# Redesigning a minibinder for HslJ

The target is heat shock protein HslJ from *Porphyromonas cangingivalis*.

Target sequence: MKQIVSSILVAAAFILTACQPKEQKTTVAELEGSWQIVKVNDVMTPDTLLDESYISFDLTLQTISGKASCNLFNASFEKDEKEADKFSFAPIATTMMACPHLDFERQILDALQSSVQVARDGEGFVLLDENGNKSIFLKAMKATSADRQ

Starting minibinder: GENFYYFFKYVGYDYLNGKYKYSDEQKKIFDEFKEKGAKADTPEEVLEVFDEYIELVKDDKLARSVLKAMRYLFVEEFINQ

In silico complex, binder last:
Amino acid sequence: MKQIVSSILVAAAFILTACQPKEQKTTVAELEGSWQIVKVNDVMTPDTLLDESYISFDLTLQTISGKASCNLFNASFEKDEKEADKFSFAPIATTMMACPHLDFERQILDALQSSVQVARDGEGFVLLDENGNKSIFLKAMKATSADRQ
Amino acid sequence: GENFYYFFKYVGYDYLNGKYKYSDEQKKIFDEFKEKGAKADTPEEVLEVFDEYIELVKDDKLARSVLKAMRYLFVEEFINQ
Repeated sequence: MKQIVSSILVAAAFILTACQPKEQKTTVAELEGSWQIVKVNDVMTPDTLLDESYISFDLTLQTISGKASCNLFNASFEKDEKEADKFSFAPIATTMMACPHLDFERQILDALQSSVQVARDGEGFVLLDENGNKSIFLKAMKATSADRQ
Repeated sequence: GENFYYFFKYVGYDYLNGKYKYSDEQKKIFDEFKEKGAKADTPEEVLEVFDEYIELVKDDKLARSVLKAMRYLFVEEFINQ
């Protein structure tokens, strides 16, 4: 009777070891090119601003450039020497066009400036802040955004 | 000239409202750069001011990166149409 009970408990404990899907591995090198910014923190990019919210990474020049809804932006960036999925942005410079979307633009720029790490997010990518929070969601650019290149 | 004054407020605007703390020496250099750039008469003269100050701060990675980012935006706004 004791042995039967012990066998049942051991069998029940055994079922939990299968399981994690393989972690996606990503590197900063995969960010080369142009990306549409589709979500900033918890805020979806409005449909009317999707074509005006984008970032391009140039790993050869070590720069980012793009548009934050209204204004163009640019910064240098550096890959982390040890962790292939980590980076830092230098201070982001912007143009000063007045527009009605400056609040959303500020959210893009603040979230970008805080970003230090990339992870895969479905068929796109997400940038993460130093606490691992998802800051910027990226999808590959199609014909509309690619015209800027 | 005065055509470039508002562009050069970017270093001042970011400096005043940004997250980065700049040293007193960096602030002095940025102020001198902005004053000299704002007085230029042509886009080509502004680029000469950029190149002068980028060389001046060649050993200051942060200051150099800020000036290079501003230079890119100047080229996009005033040279590339």

All structures and outcomes here are computed predictions, not experimental measurements.

## The binder's loop and flanking helices

Trial 1 makes the binder substitution Asp14→Gly. Against the starting design, its binding is predicted to be better. Asp14, in a loop, has no lasting hold on the target, whereas Gly14 forms a backbone hydrogen bond with the backbone of target Ile92. Glycine, lacking a side chain, probably lets the loop bend and approach closely enough. This design becomes the incumbent, the best so far and the base for further substitutions.

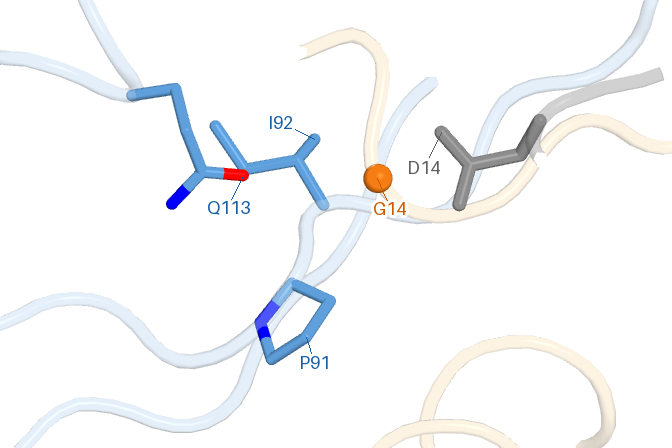
Asp14→Gly near target Pro91, Ile92 and Gln113, with the old side chain in gray, the new residue in orange and target residues in blue. In every panel, a dashed line is a polar contact in that particular model; the discussion ignores those that don't recur across predictions.

In trial 2, swapping in Asn17→Leu/Leu73→Arg is expected to leave a far weaker binder. Loop residue 17 loses its hydrogen bond to target Ser114. On helix 4, binder Leu73 nestles among target Leu72, Phe73, Asn74, Ala93, Thr94 and Thr95, but arginine reaches only target Leu72. The binder repositions and Gly14's bond breaks. A charge may suit this snug site poorly, though either substitution could be responsible.

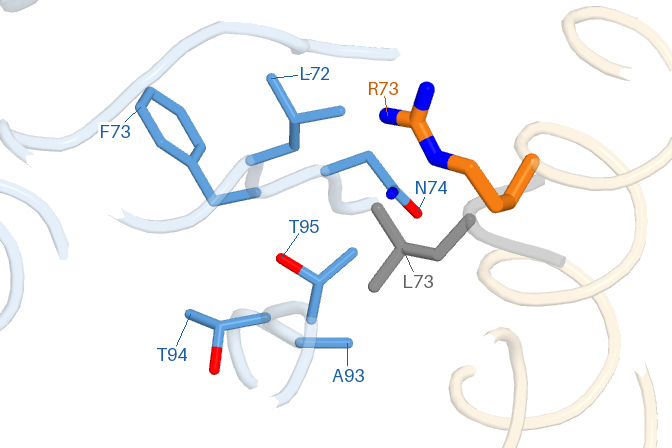
Leu73→Arg beside target Leu72, Phe73, Asn74 and Ala93 to Thr95.

With Phe7→His in place for trial 3, predicted binding falls. Phe7, on helix 1, only grazes target Thr95, and histidine makes no consistent contact. Binder Gly12 also loses its backbone hydrogen bond to target Thr94, and binder Tyr15 and Leu16 slip off target Thr94 and Gln113, respectively. The hydrophobic ring may help support the loop.

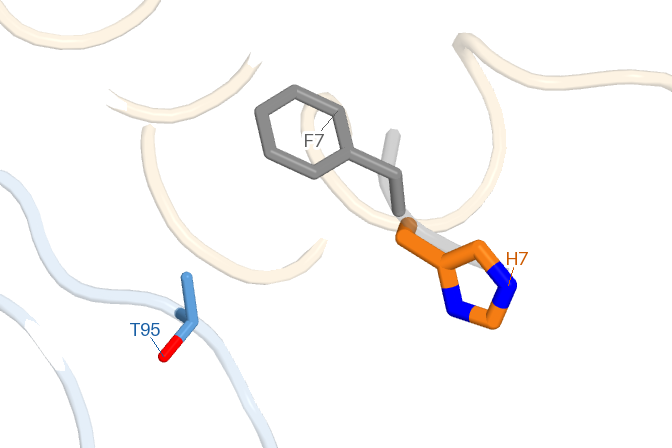
Phe7→His near target Thr95.

Trial 4 compares Gly14→Gln/Ser65→Asp with the incumbent, and its modelled binding is worse. Gln14 touches target Met96 but gives up the bond to target Ile92, and Gly12's bond goes too. On helix 4, Asp65 rests against target Ser76 and Ala90, which serine merely brushes. The added contacts apparently cannot offset the losses, though the substitutions' effects are not separated.

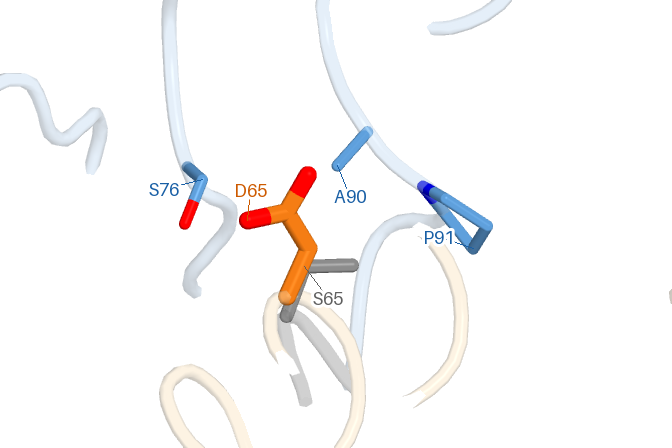
Ser65→Asp beside target Ser76, Ala90 and Pro91.

Introducing Tyr22→Arg/Leu73→Phe in trial 5 gives a much weaker predicted binder. Loop residue 22 loses its faint contact with target Pro91. The new phenylalanine meets the same target residues as leucine, yet the binder settles differently, losing the backbone bonds from Gly12 and Gly14. The bulkier ring may displace it, or Tyr22 may have a structural role.

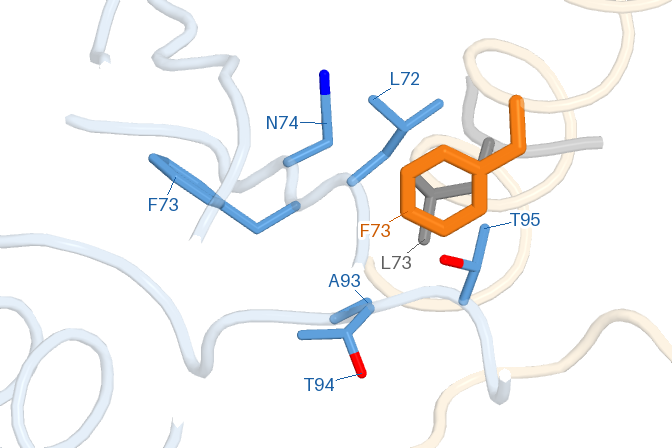
Leu73→Phe among target Leu72, Phe73, Asn74 and Ala93 to Thr95.

## Binder positions 10 to 14 and their surroundings

With Tyr13→Trp in trial 6, computed binding drops. Tyr13 skims target Ile92 and Ala93, while tryptophan finds no stable partner. Binder Tyr20 gains a hydrogen bond to target Gln113, but Gly14 loses its bond to target Ile92. The larger ring plausibly disturbs the neighbouring backbone.

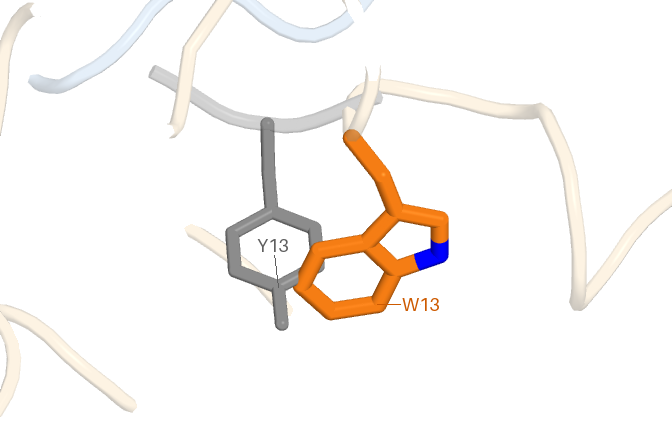
Tyr13→Trp, with no target residue close enough to be drawn.

Trial 7 tests Val11→His against the incumbent, and binding is predicted to be far worse. Valine lightly touches target Thr94. Histidine leans on target Thr95 instead, while binder Leu73 loses contact with that residue and Gly14's bond disappears. A bigger, more polar side chain may crowd this junction of loop and helix.

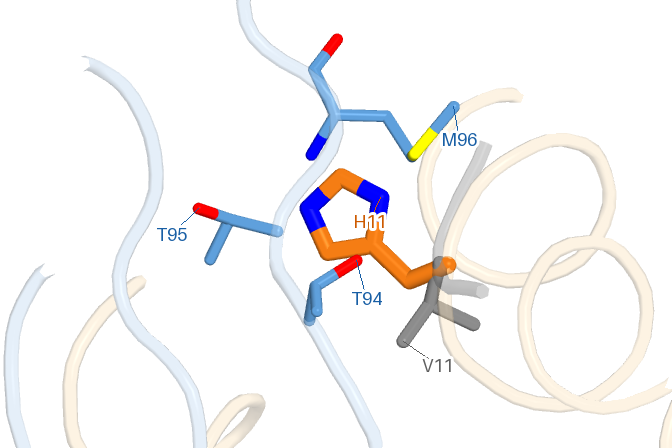
Val11→His near target Thr94, Thr95 and Met96.

In trial 8, Gly14→Ile is expected to leave a weaker binder. Isoleucine lies against target Pro91 and Ala93, and the backbone bond to target Ile92 passes from binder residue 14 to Tyr15. Gly12's bond to target Thr94 is lost. The branched side chain seems to push the loop out of register.

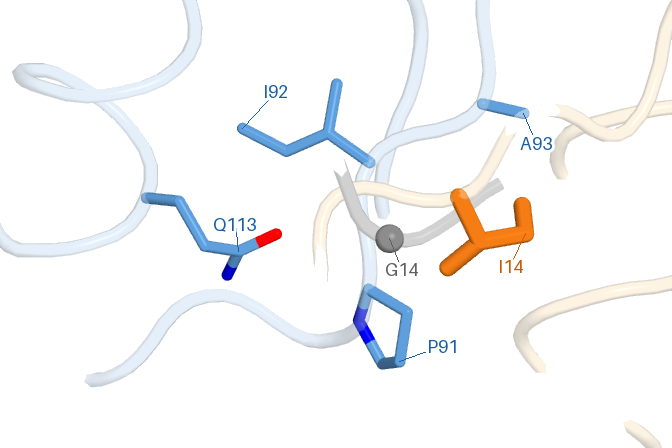
Gly14→Ile beside target Pro91, Ile92, Ala93 and Gln113.

With Gly14→Met in trial 9, predicted binding declines. Methionine contacts target Ile92 and Thr94, but binder positions 12 and 14 lose their backbone bonds. Since a flexible side chain also fares poorly, the difficulty is probably having a side chain here at all.

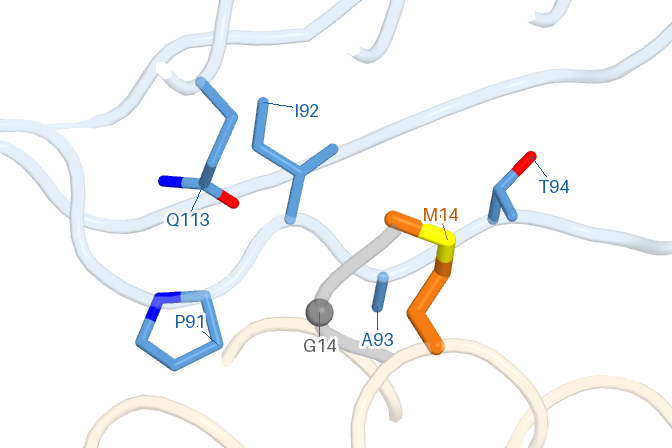
Gly14→Met beside target Pro91 to Thr94 and Gln113.

Trial 10 sets Tyr10→Phe/Ala69→Leu against the incumbent, and its modelled binding is far worse. In the incumbent, Tyr10 on helix 1 touches target Met96, and Ala69 on helix 4 touches target Asn74. The variant has no reliably predicted placement, so its contacts cannot be interpreted. Leucine may be too large, but the missing tyrosine hydroxyl could also matter.

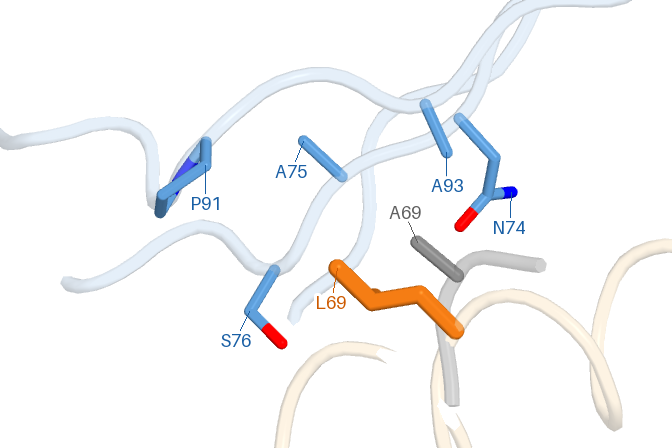
Ala69→Leu near target Asn74, Ala75, Ser76, Pro91 and Ala93.

Swapping in Gly12→Phe for trial 11 yields a weaker predicted binder. The backbone bond to target Thr94 vanishes, binder Tyr15 loses touch with that threonine, and the new ring finds no lasting partner. The loop apparently accommodates this bulky ring poorly.

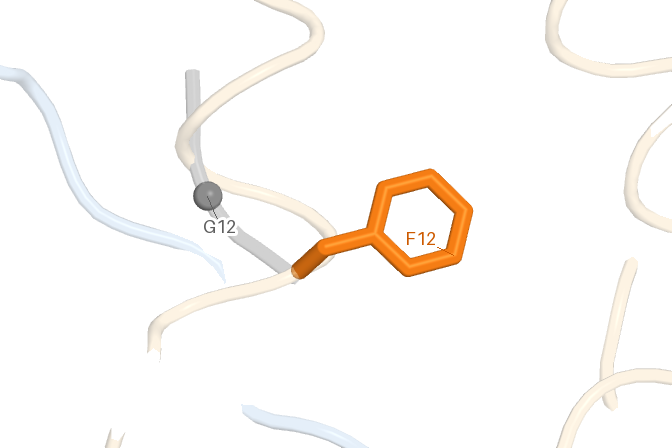
Gly12→Phe, with no target residue near enough to be drawn.

## The length of the loop and the face of helix 4

With Tyr20→Phe/Tyr72→Arg in trial 12, predicted binding rises. In the loop, Phe20 keeps contact with target Pro91 and Gln113, but loses target Ala90 and the hydrogen bond to the backbone of target Phe89. On helix 4, binder Tyr72 rests on target Ser65 and Asn74, whereas arginine lies along target Thr63 and Asn74 and hydrogen bonds to target Asn74 and Ser76. Its long, donor-rich side chain seems suited to this polar strand surface.

Binder Tyr13 also settles onto target Ala93, while binder Tyr15 gains contact with target Ile92 and a hydrogen bond to target Thr94. Neither substitution is tested alone, so the pair shares the credit, and both enter the new incumbent.

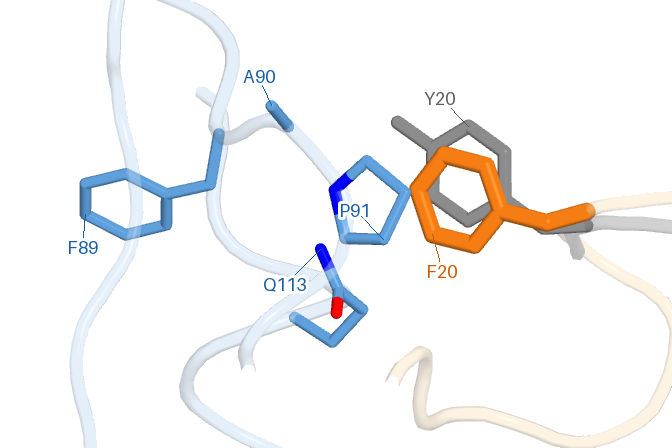
Tyr20→Phe beside target Phe89, Ala90, Pro91 and Gln113.

Trial 13 compares Gly14→Phe with this incumbent, and its computed binding is worse. Phenylalanine forfeits the bond to target Ile92 without finding another partner, and the recently gained contacts of binder Tyr13 and Tyr15 disappear. This again suggests that the loop needs glycine's small size or flexibility.

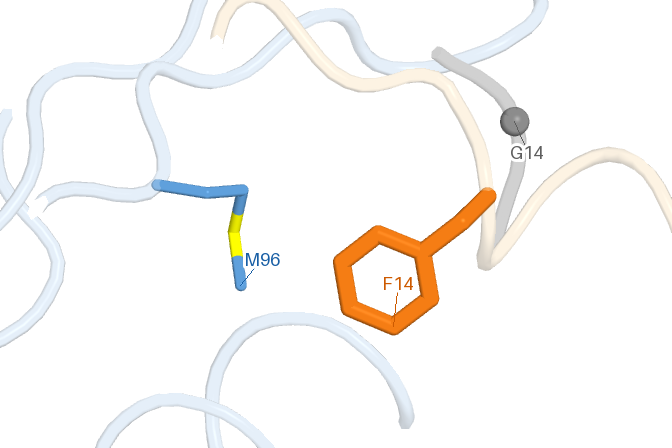
Gly14→Phe near target Met96.

In trial 14, Lys19→Tyr/Arg72→Leu is expected to leave a far weaker binder. Loop residue 19 trades a hydrogen bond to the backbone of target Gln113 for contact with target Asp110 and Gln113. Binder Leu72 still touches target Thr63 and Asn74, but its side chain cannot form arginine's hydrogen bonds. Both substitutions remove polar interactions, a likely cost that cannot be apportioned between them.

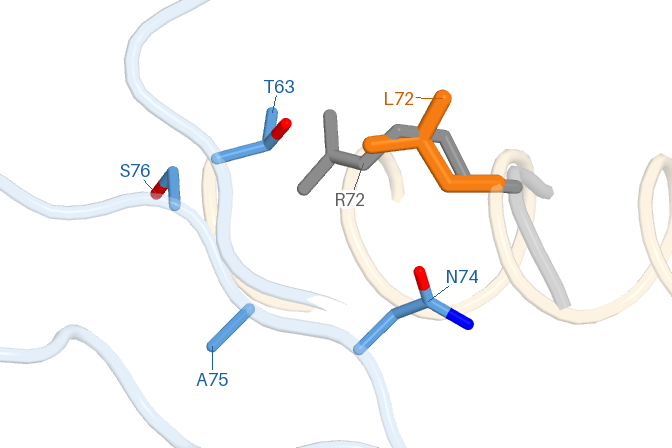
Arg72→Leu beside target Thr63, Asn74, Ala75 and Ser76.

With Gly12→Gln/Phe20→Leu in trial 15, predicted binding falls sharply. Gln12 retains the backbone bond to target Thr94 and adds contact with target Thr94 and Met96, so a side chain here need not break that bond. Leu20, however, loses hold of target Pro91 and Gln113. Removing the aromatic ring is a plausible cause, though glutamine may contribute.

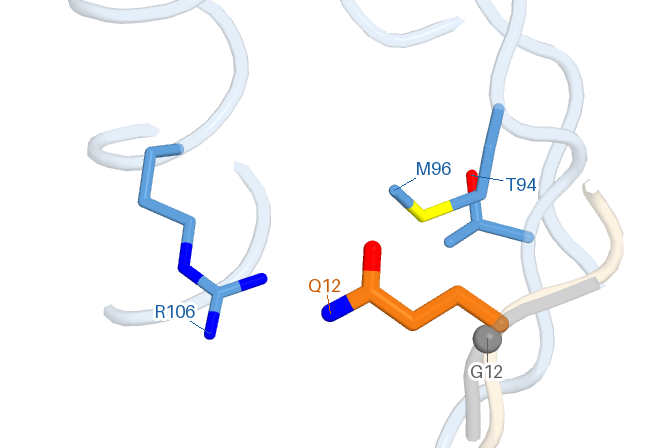
Gly12→Gln near target Thr94, Met96 and Arg106.

Trial 16 tests Tyr15→Asn against the incumbent, and binding is predicted to be about the same. Tyr15 touches target Ile92, Thr94, Arg106, Leu109 and Gln113, with hydrogen bonds to Thr94 and Gln113. Asparagine reliably keeps none of these. Binder Leu16 and Phe20 pick up contacts with target Asp110 and Ala90, respectively, but the contacts do not really explain the tie. The incumbent stays.

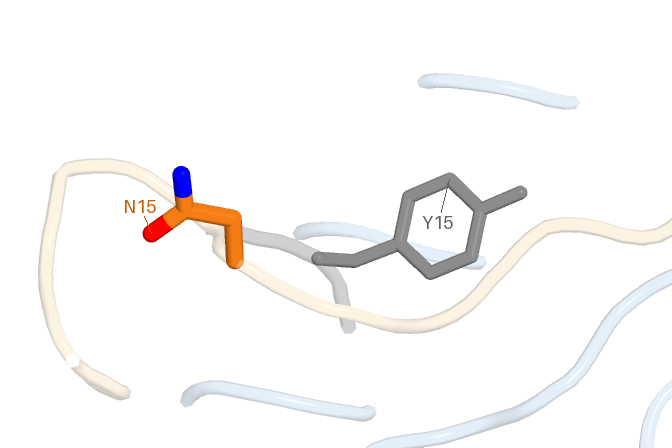
Tyr15→Asn, with no target residue within drawing range.

## The assembled interface

The best design carries Asp14→Gly/Tyr20→Phe/Tyr72→Arg. It is predicted to bind far better than the starting design, with a confidently modelled interface.

Final minibinder: GENFYYFFKYVGYGYLNGKFKYSDEQKKIFDEFKEKGAKADTPEEVLEVFDEYIELVKDDKLARSVLKAMRRLFVEEFINQ

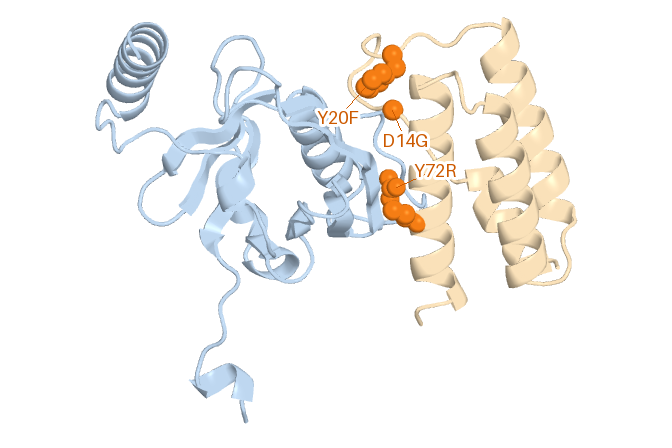
The final complex, with the target in pale blue, the binder in pale orange and side chains that differ from the start as orange spheres.

## What HslJ wants from a binder

The predictions favor a binder loop that pairs backbone to backbone with target Ile92 and Thr94. Glycine is preferred at binder position 14 over every alternative tried and is the safest choice at 12. Nearby, they favor keeping Phe7, Val11 and Tyr13, whose replacements disturb this pairing despite their modest direct contacts. Tyr15 touches much more of the target, yet appears replaceable.

They also favor an aromatic ring at binder position 20 against target Pro91, and hydrogen bond donors at 19 and 72, with arginine at 72 facing target Asn74 and Ser76. Leucine at 73 and a small residue at 69 appear to suit the close fit of helix 4. All these preferences come from paired substitutions and are less certain. Binder Lys61 forms a salt bridge with target Glu78, and binder Leu62 and Val66 cover target Pro91, but these positions are untested.

Above all, the predictions argue against adding bulk that gains side-chain contact at the expense of the loop's backbone hydrogen bonds.